The target was a sugar O-acetyltransferase from the Terrabacteria group.

Target sequence: MGEGVEILGPLYVDYGYNVSIGAGSFINHGAYLMDGAPIRIGEHVFIGPNFGAYTAQHPLTVEERNAGLERALPITIEDDVWIGGDVTVLPGVTVGRGAVIGAGSVVTRDVPAGVVAAGNPCRVLREITECDRPACGRETE

Starting antibody Fv, numbered sequentially along each chain: VH: EVQLQQSGAELVRPGASVKLSCTASGFTFTDHWMHWVKQRPEQGLEWIGRINPENGDTRYAPKFQDKATITADTSSNTAYLQLSSLTSEDTAVYYCTRSHPSVKFVLAYWGQGTTLTVSS VL: DIQMTQTTSSLSASLGDRVTISCRASQDVDDALNWYQQKPDGTVKLLIYYAKLRQSGVPSRFSGSGSGTDYSLTISNLEQEDIATYFCQQSDDDTVTFGGGTKVEIK

Modelled complex:
């Protein structure tokens, strides 16, 4: 774990040793990190309560599932990402640097850097621009 | 600067095998997927498959499952495409590509292409 | 497999024209749709990804639009350097397929 990492319990993990968390990151209450494959959380990542990162996937067919087949795919949360409460991230997903994930989202595919995304399934809503800063547009006053 | 330098043109006989190379620089090789794409004359682009250099995991388009083998050598930052049992249908330009930093099936950077000619 | 159709294989336009290139997917690709430029010398560059996001370094005259099954690439002010073939590509999950390409020429 990096310096200045803060995690509010409870925190649930499968193994623990496949999780890495970069400096300055914060994880709120109730996270479950299913680290059957690596879960990499970058620096200055802010994660709301009840976050779920699920790396394991079972087959869709009954025959394969009953045969015990499964795979684990890594999850990566890049630096400066903000994840709202009650967000679930599915196997193999990368959330790009500086993205904002709206509360309640189910992230089923990669999210580009620097966007706002939300929903189930999670979709990009728009890019984050300089006009998202509080000072933008205030010169008319 | 991200750079993908591909090996030179190849002229090979039907039935042979060939191994094309793609040497990467300007980024951490193990952090990004590498893809291979085929382009025949007067035809569109076809995705062959990809590799995750960190762990060697590969996936192939169904058409190329028995034709192509993708490997990576992390000590030389080089991805390879091996094509077996060559026929005239394999005559094409082959591109290596690197994924976009945040979206793995977006092909953000492309090599210059390698021309393969299969001729008797 | 998701099939990508670019019904226009070639078009001619004048410098300064607004050029629109269409791409249709055989099913909803949920904005997982990308555009590439291939110059006559074979050089390929990513222009647009996730339907509307412009890749770094790509001139602002290039823009993407559409949703569901129907997508477009627009060049708002055609320049000589834009002579190229343009390909759409879907990137849903484990599959990658390309459209057949649209060649842009100066008339």
């Amino acid at each position: 774990m990096g310096e200045g990492v803060e995690i509010l319990g409870p925190l649930y993990v499968d193994y623990g040793y496949n999780v890495s968390i970069g400096a300055g990151s914060f994880i709120n209450h109730g996270a479950y990190l299913m680290d059957g494959a690596p879960i990499r959380i970058g620096e200055h990542v802010f994660i709301g309560p009840n976050f779920g990162a699920y790396t394991a996937q079972h087959p869709l067919t009954v025959e394969e599932r009953n045969a015990g087949l499964e795979r684990a795919l890594p999850i990566t949360i890049e630096d400066d990402v903000w994840i709202g409460g009650d967000v679930t991230v599915l196997p193999g997903v990368t959330v790009g640097r500086g993205a904002v994930i709206g509360a309640g989202s189910v992230v089923t595919r990669d999210v580009p850097a620097g966007v706002v995304a939300a929903g189930n399934p999670c979709r990009v809503l728009r890019e984050i621009t300089e006009c998202d800063r509080p000072a933008c547009g205030r010169e008319t006053e | 600067e991200v750079q993908l330098q591909q090996s030179g043109a190849e002229l090979v006989r039907p039935g042979a095998s060939v191994k094309l190379s793609c040497t990467a620089s300007g980024f951490t090789f193990t952090d990004h997927w590498m893809h291979w794409v085929k382009q025949r004359p007067e035809q569109g682009l076809e995705w062959i498959g990809r590799i995750n250099p960190e762990n060697g995991d590969t996936r192939y388009a169904p058409k190329f499952q028995d034709k192509a083998t993708i490997t990576a050598d992390t000590s030389s930052n080089t991805a390879y495409l091996q094509l077996s049992s060559l026929t005239s249908e394999d005559t094409a330009v082959y591109y290596c590509t690197r994924s976009h930093p945040s979206v793995k099936f977006v092909l953000a950077y492309w090599g210059q292409g390698t021309t393969l000619t299969v001729s008797s | 497999d998701i099939q990508m159709t670019q019904t226009t294989s070639s078009l001619s336009a004048s410098l300064g024209d607004r050029v629109t290139i269409s791409c249709r997917a055989s099913q909803d690709v949920d904005d997982a749709l990308n555009w590439y430029q291939q110059k006559p010398d074979g050089t390929v560059k990513l222009l647009i990804y996730y339907a509307k996001l412009r890749q770094s370094g790509v001139p602002s005259r290039f823009s993407g639009s559409g949703s569901g099954t129907d997508y477009s690439l627009t060049i708002s002010n055609l320049e000589q350097e834009d002579i190229a073939t343009y390909f759409c590509q879907q990137s849903d999950d484990d599959t990658v397929t390309f459209g057949g390409g649209t060649k842009v020429e100066i008339k």

All structures and outcomes here were predicted computationally, and none was tested by experiment.

## Round 1: VH 59, VL 53 and 94

VH R59P, VL L53T and VL D94G together gave far lower predicted affinity than the starting sequence, with no reliable pose. Proline removed a like-charge approach to target Arg71, and VL Asp94 had no steady contact. VL Leu53, however, had rested against target Pro112, Val115 and Glu127, a surface that the smaller threonine may have covered poorly.

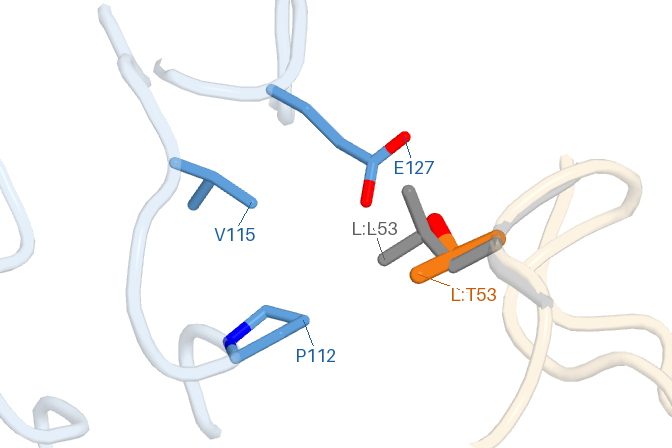
VL L53T overlaid on the parent pose near target Pro112, Val115 and Glu127, with the old side chain gray, the new one orange and target residues blue. Only one of the repeated predictions is pictured each time, with dashes for its possible hydrogen bonds; only those that persist from model to model count as bonds in the text.

## Round 2: VH 101, VL 94

The pair VH P101R and VL D94W was far inferior by the score and could not be placed confidently. Neither original residue had touched the target consistently, so lost contacts offered no explanation. Added positive charge or bulk may have suited this arginine-rich surface poorly.

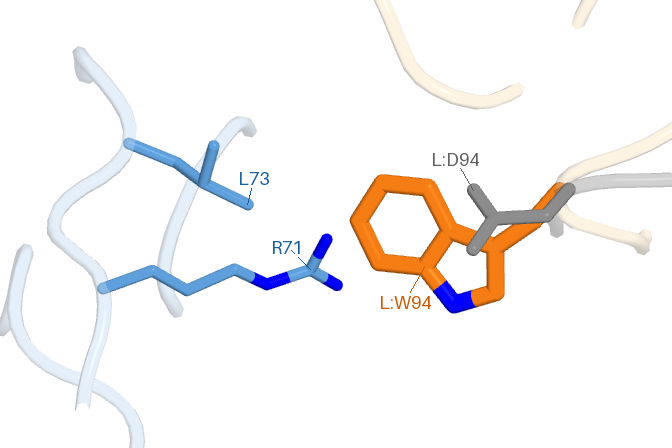
VL D94W overlaid on the parent pose near target Arg71 and Leu73.

## Round 3: VH 102, VL 53

With VH S102N and VL L53Y, predicted affinity fell sharply and the pose became uncertain. VH Ser102, in CDR-H3, had lain against target Pro112 and hydrogen-bonded to the Ala113 backbone, while VL Leu53 also touched Pro112. Either larger side chain could have crowded that loop.

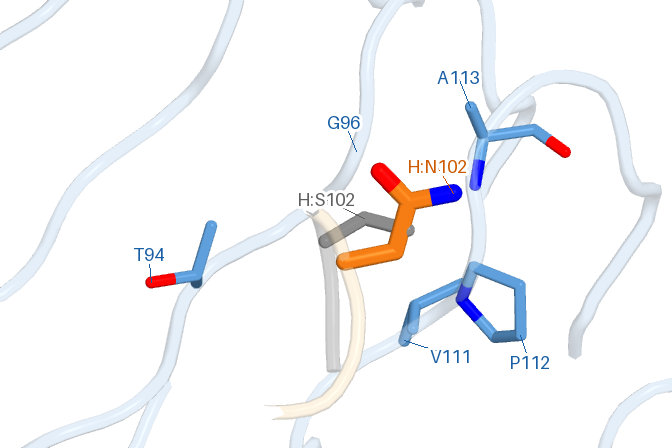
VH S102N overlaid on the parent pose beside target Val111, Pro112 and Ala113.

## Round 4: VH 52 and 101

VH N52D with VH P101D proved superior by the score and became the parent sequence. Neither position made a steady contact before or after. Extra negative charge may have complemented the target's arginines at a distance, or losing proline may have relaxed CDR-H3.

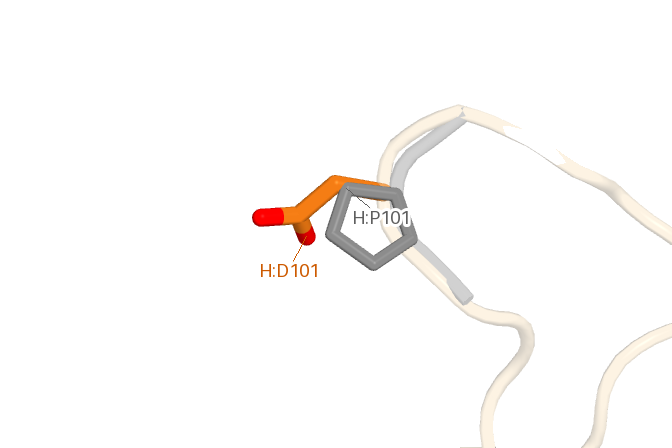
VH P101D, with no target residue near enough to draw.

## Round 5: VH 55 and 105

Introducing VH N55D and VH F105R left predicted affinity about the same, and the parent sequence was retained. Old and new residues alike lacked persistent target contacts, and the added charges summed to zero.

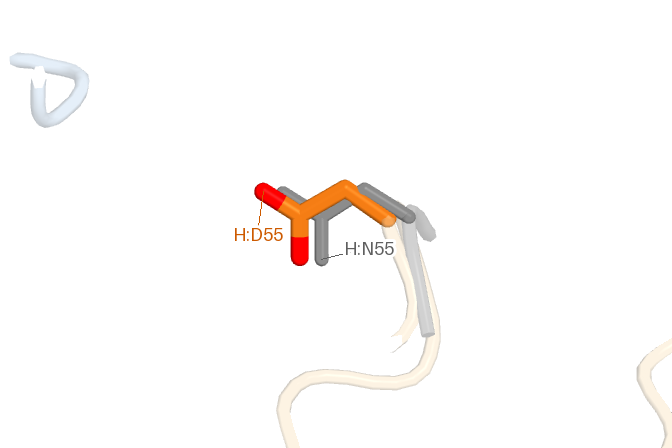
VH N55D, with no target residue within drawing range.

## Round 6: VH 59, VL 53

The edits VH R59A and VL L53N were far inferior by the score, leaving no dependable pose. Polar asparagine was presumably a poor substitute for leucine against target Pro112 and Val115. As in round 1, though, VH Arg59 changed too, so its loss could also have mattered.

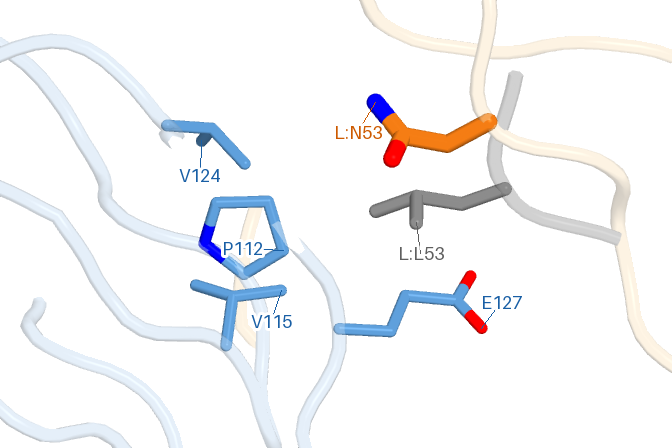
VL L53N beside target Pro112, Val115, Val124 and Glu127.

## Round 7: VH 108, VL 30 and 52

VH A108G, VL D30G and VL K52F raised predicted affinity, and all were carried forward. In CDR-L1, VL Asp30 gave up a salt bridge to target Arg123, but the glycine backbone hydrogen-bonded to both Arg109 and Arg123. In CDR-L2, where lysine had made no lasting contact, Phe52 settled against target Val124 and Arg126, plausibly trading an unfavorable charge for nonpolar packing. VL Tyr50 also gained a hydrogen bond to the target Asp110 backbone, while VH 108 stayed out of contact. No edit could be credited alone.

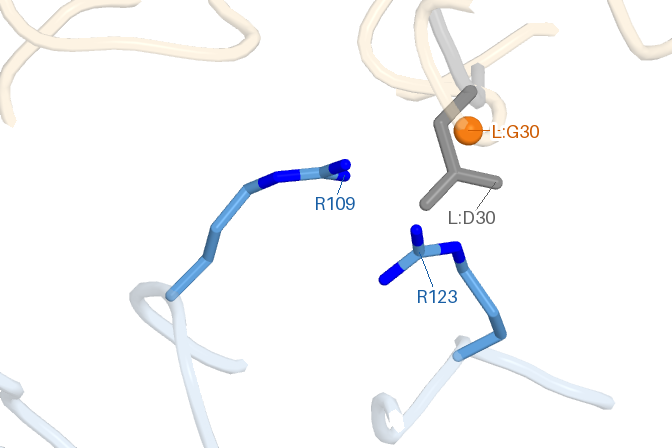
VL D30G beside target Arg109 and Arg123.

## Round 8: VL 49, 50 and 94

Combining VL Y49E, Y50G and D94S lowered predicted affinity greatly, and no trustworthy pose emerged. Both tyrosines had leaned on target Pro112, with Tyr50 also reaching Val124 and the Asp110 backbone. Aromatic rings pack well against proline, and neither replacement offered one. The edits also removed VL Asp94, which by then formed a salt bridge with target Arg71.

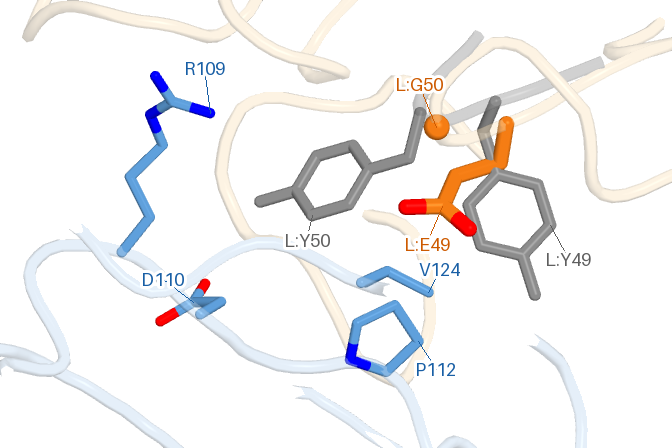
VL Y50G and Y49E overlaid on the parent pose near target Arg109, Asp110, Pro112 and Val124.

## Round 9: VH 105, VL 51

VH F105R, this time with VL A51V, was superior by the score and gave the next parent sequence. The edited residues did not explain this: VL Val51 made no steady contact, and VH Arg105 approached the like charge of target Arg109. The benefit may have been indirect. VL Gly30 lost its hydrogen bonds, but VL Asp31 now packed against target Arg123 and hydrogen-bonded to the Val124 backbone, and VH Ser102 gained packing with target Ala113.

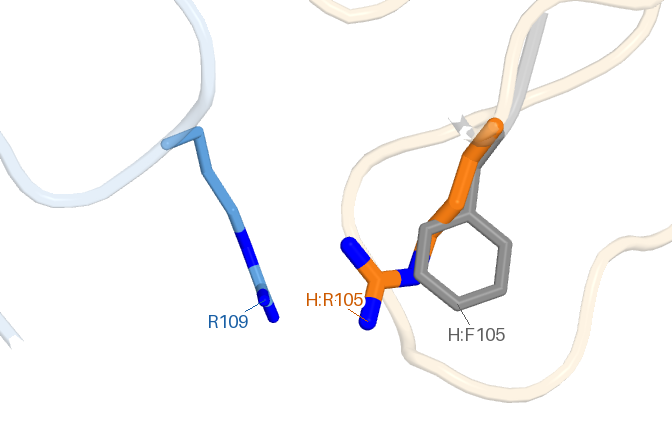
VH F105R beside target Arg109.

## Round 10: VL 31, 49 and 94

For VL D31I, Y49F and D94Y, predicted affinity was much lower and the binding mode unresolved. Isoleucine could not reproduce the side-chain hydrogen bond from VL Asp31 to target Val124, and tyrosine could not keep the salt bridge of VL Asp94, now with target Arg109. Phenylalanine retained a ring for target Pro112, making the lost aspartates the likelier cause.

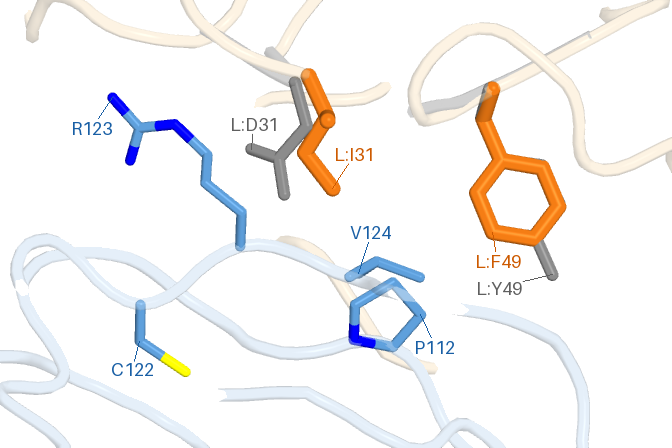
VL D31I and Y49F overlaid on the parent pose near target Pro112, Arg123 and Val124.

## Round 11: VH 105

VH R105Q alone was roughly equal by the score and was not kept. Glutamine removed the like-charge approach to target Arg109 and formed no steady contact of its own. This suggested that the charge neither cost much nor drove the gain in round 9.

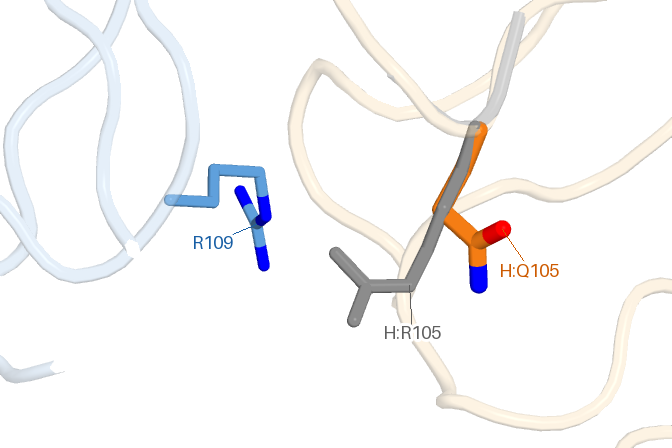
VH R105Q near target Arg109.

## Round 12: VL 31 and 93

A steep drop in predicted affinity followed VL D31F and D93E, along with loss of a credible pose. VL Asp93 had only grazed target Arg109, and glutamate preserved its charge. Suspicion therefore fell again on VL 31, where a hydrophobic side chain replaced a hydrogen-bonding acid beside target Arg123 and Val124.

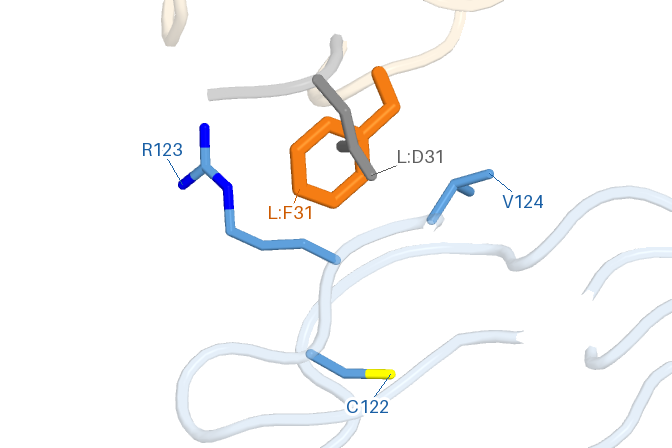
VL D31F beside target Cys122, Arg123 and Val124.

## Round 13: VH 100

The single edit VH H100Y gave higher predicted affinity and entered the parent sequence. Neither histidine nor tyrosine contacted the target steadily. Nearby VH Ser102, however, left target Pro112 and Ala113 and hydrogen-bonded to the Val111 backbone, suggesting that tyrosine helped by reshaping CDR-H3.

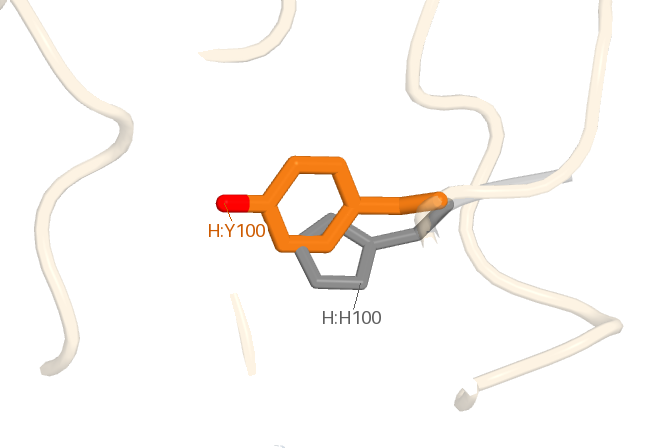
VH H100Y, with no target residue close enough to show.

## Round 14: VL 50

VL Y50W was inferior by the score. Tryptophan still covered target Pro112 and Val124, but the hydrogen bond to the Asp110 backbone disappeared, and VL Phe52 lost contact with target Arg126. The site apparently favored tyrosine's size and hydroxyl over a larger ring.

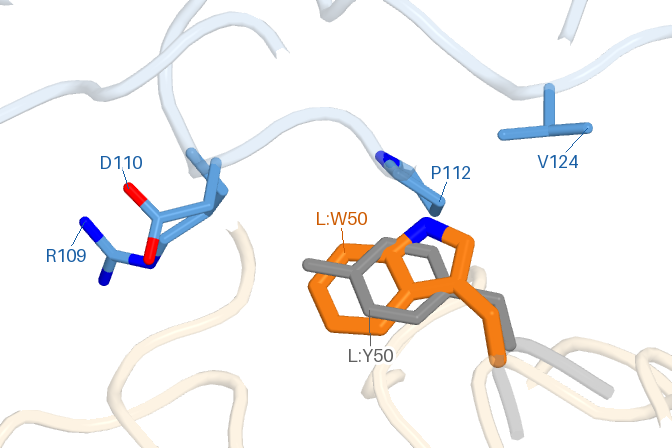
VL Y50W among target Arg109, Asp110, Pro112 and Val124.

## Round 15: VH 102

With VH S102I, predicted affinity was lower. Isoleucine kept serine's packing against target Thr94 and added Gly96, but had no hydroxyl for the Val111 backbone. VH Val103 also lost contact with target Asp110, and VH Glu54 its salt bridge to target Arg40, as though the extra bulk had displaced the chain.

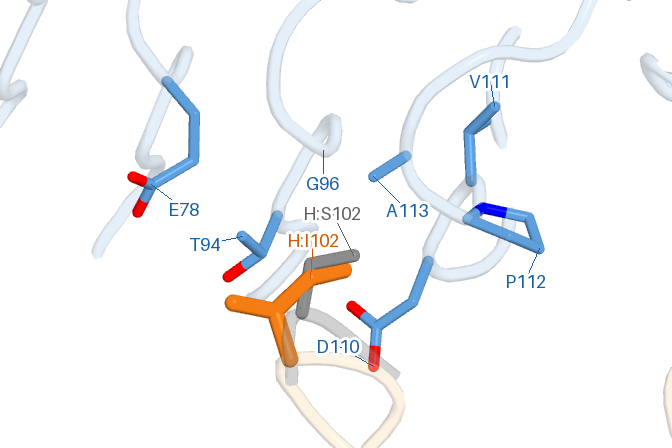
VH S102I near target Thr94, Gly96 and Val111.

## Round 16: VH 102, VL 52

VH S102K paired with VL F52Y was far inferior by the score, and no convincing pose was found. Tyrosine only added a hydroxyl to the ring lying on target Val124 and Arg126. Long, charged lysine in serine's place by target Thr94 and Val111 seemed more disruptive, consistent with the other enlargements there, although it was not tested alone.

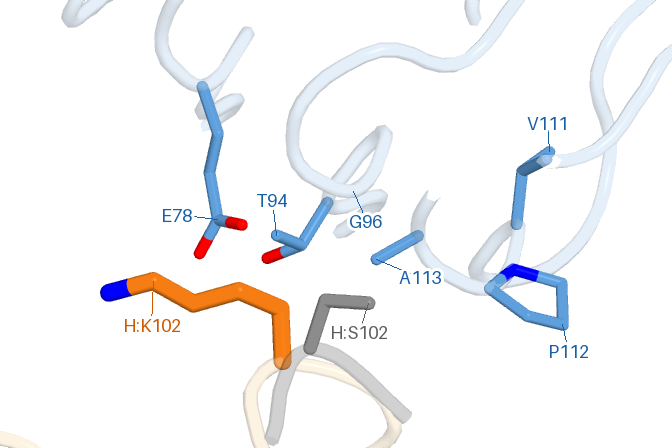
VH S102K overlaid on the parent pose near target Thr94, Gly96 and Val111.

## Round 17: VH 101 and 104

VH D101G and K104Y reduced predicted affinity by a wide margin. VH Lys104 had hydrogen-bonded to target Thr94 and the Gly92 backbone, and held Asp110 through a salt bridge and its own backbone. Tyrosine merely brushed target Glu78. New packing elsewhere accompanied further losses, including VH Ser102 with target Val111 and VL Tyr50 with target Val124. Since VH 101 made no steady contact either way, losing the lysine was the probable cause.

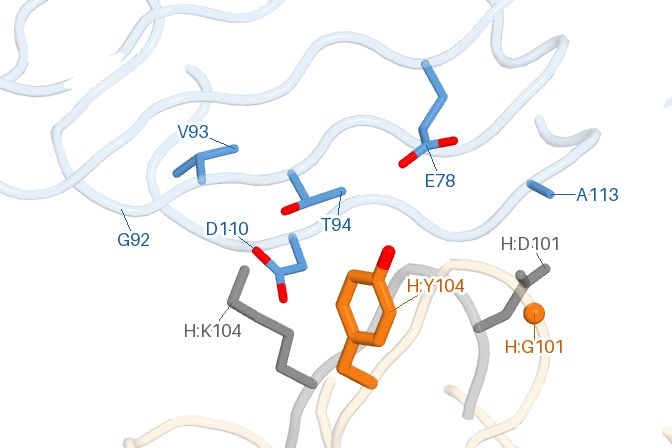
VH K104Y and D101G near target Glu78, Gly92, Thr94 and Asp110.

## The resulting design

The round 13 design was the best overall, far superior to the start by the score and with a confidently predicted interface. It carried VH N52D, H100Y, P101D, F105R and A108G, plus VL D30G, A51V and K52F.

Final sequence: VH: EVQLQQSGAELVRPGASVKLSCTASGFTFTDHWMHWVKQRPEQGLEWIGRIDPENGDTRYAPKFQDKATITADTSSNTAYLQLSSLTSEDTAVYYCTRSYDSVKRVLGYWGQGTTLTVSS VL: DIQMTQTTSSLSASLGDRVTISCRASQDVGDALNWYQQKPDGTVKLLIYYVFLRQSGVPSRFSGSGSGTDYSLTISNLEQEDIATYFCQQSDDDTVTFGGGTKVEIK

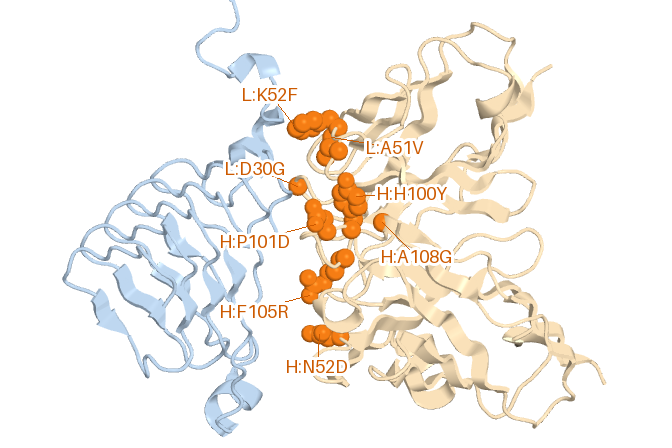
The final complex, with the target pale blue, the binder pale orange and side chains changed from the start as orange spheres.

The predictions favored a binder that gripped the target's Arg109–Pro112 loop and the Arg123–Glu127 strand. From VH, that meant lysine at 104 for target Gly92, Thr94 and Asp110, a small hydrogen-bonding serine at 102, and valine at 103 against target Asp110 and Pro112. From VL, it meant tyrosines at 49 and 50 and leucine at 53 around target Pro112, with phenylalanine at 52 on target Val124 and Arg126. Acidic VH Glu54, VL Asp31 and VL Asp92 met target Arg40, Arg123 and Arg109, respectively, and tyrosine at VH 100 seemed to help indirectly.

The predictions disfavored enlarging VH 102 or exchanging VL Tyr50 for tryptophan. On the less certain evidence of combined edits, they also argued against hydrophobic residues at VL 31 and against replacing VH Lys104, VL Leu53 or VL Asp94.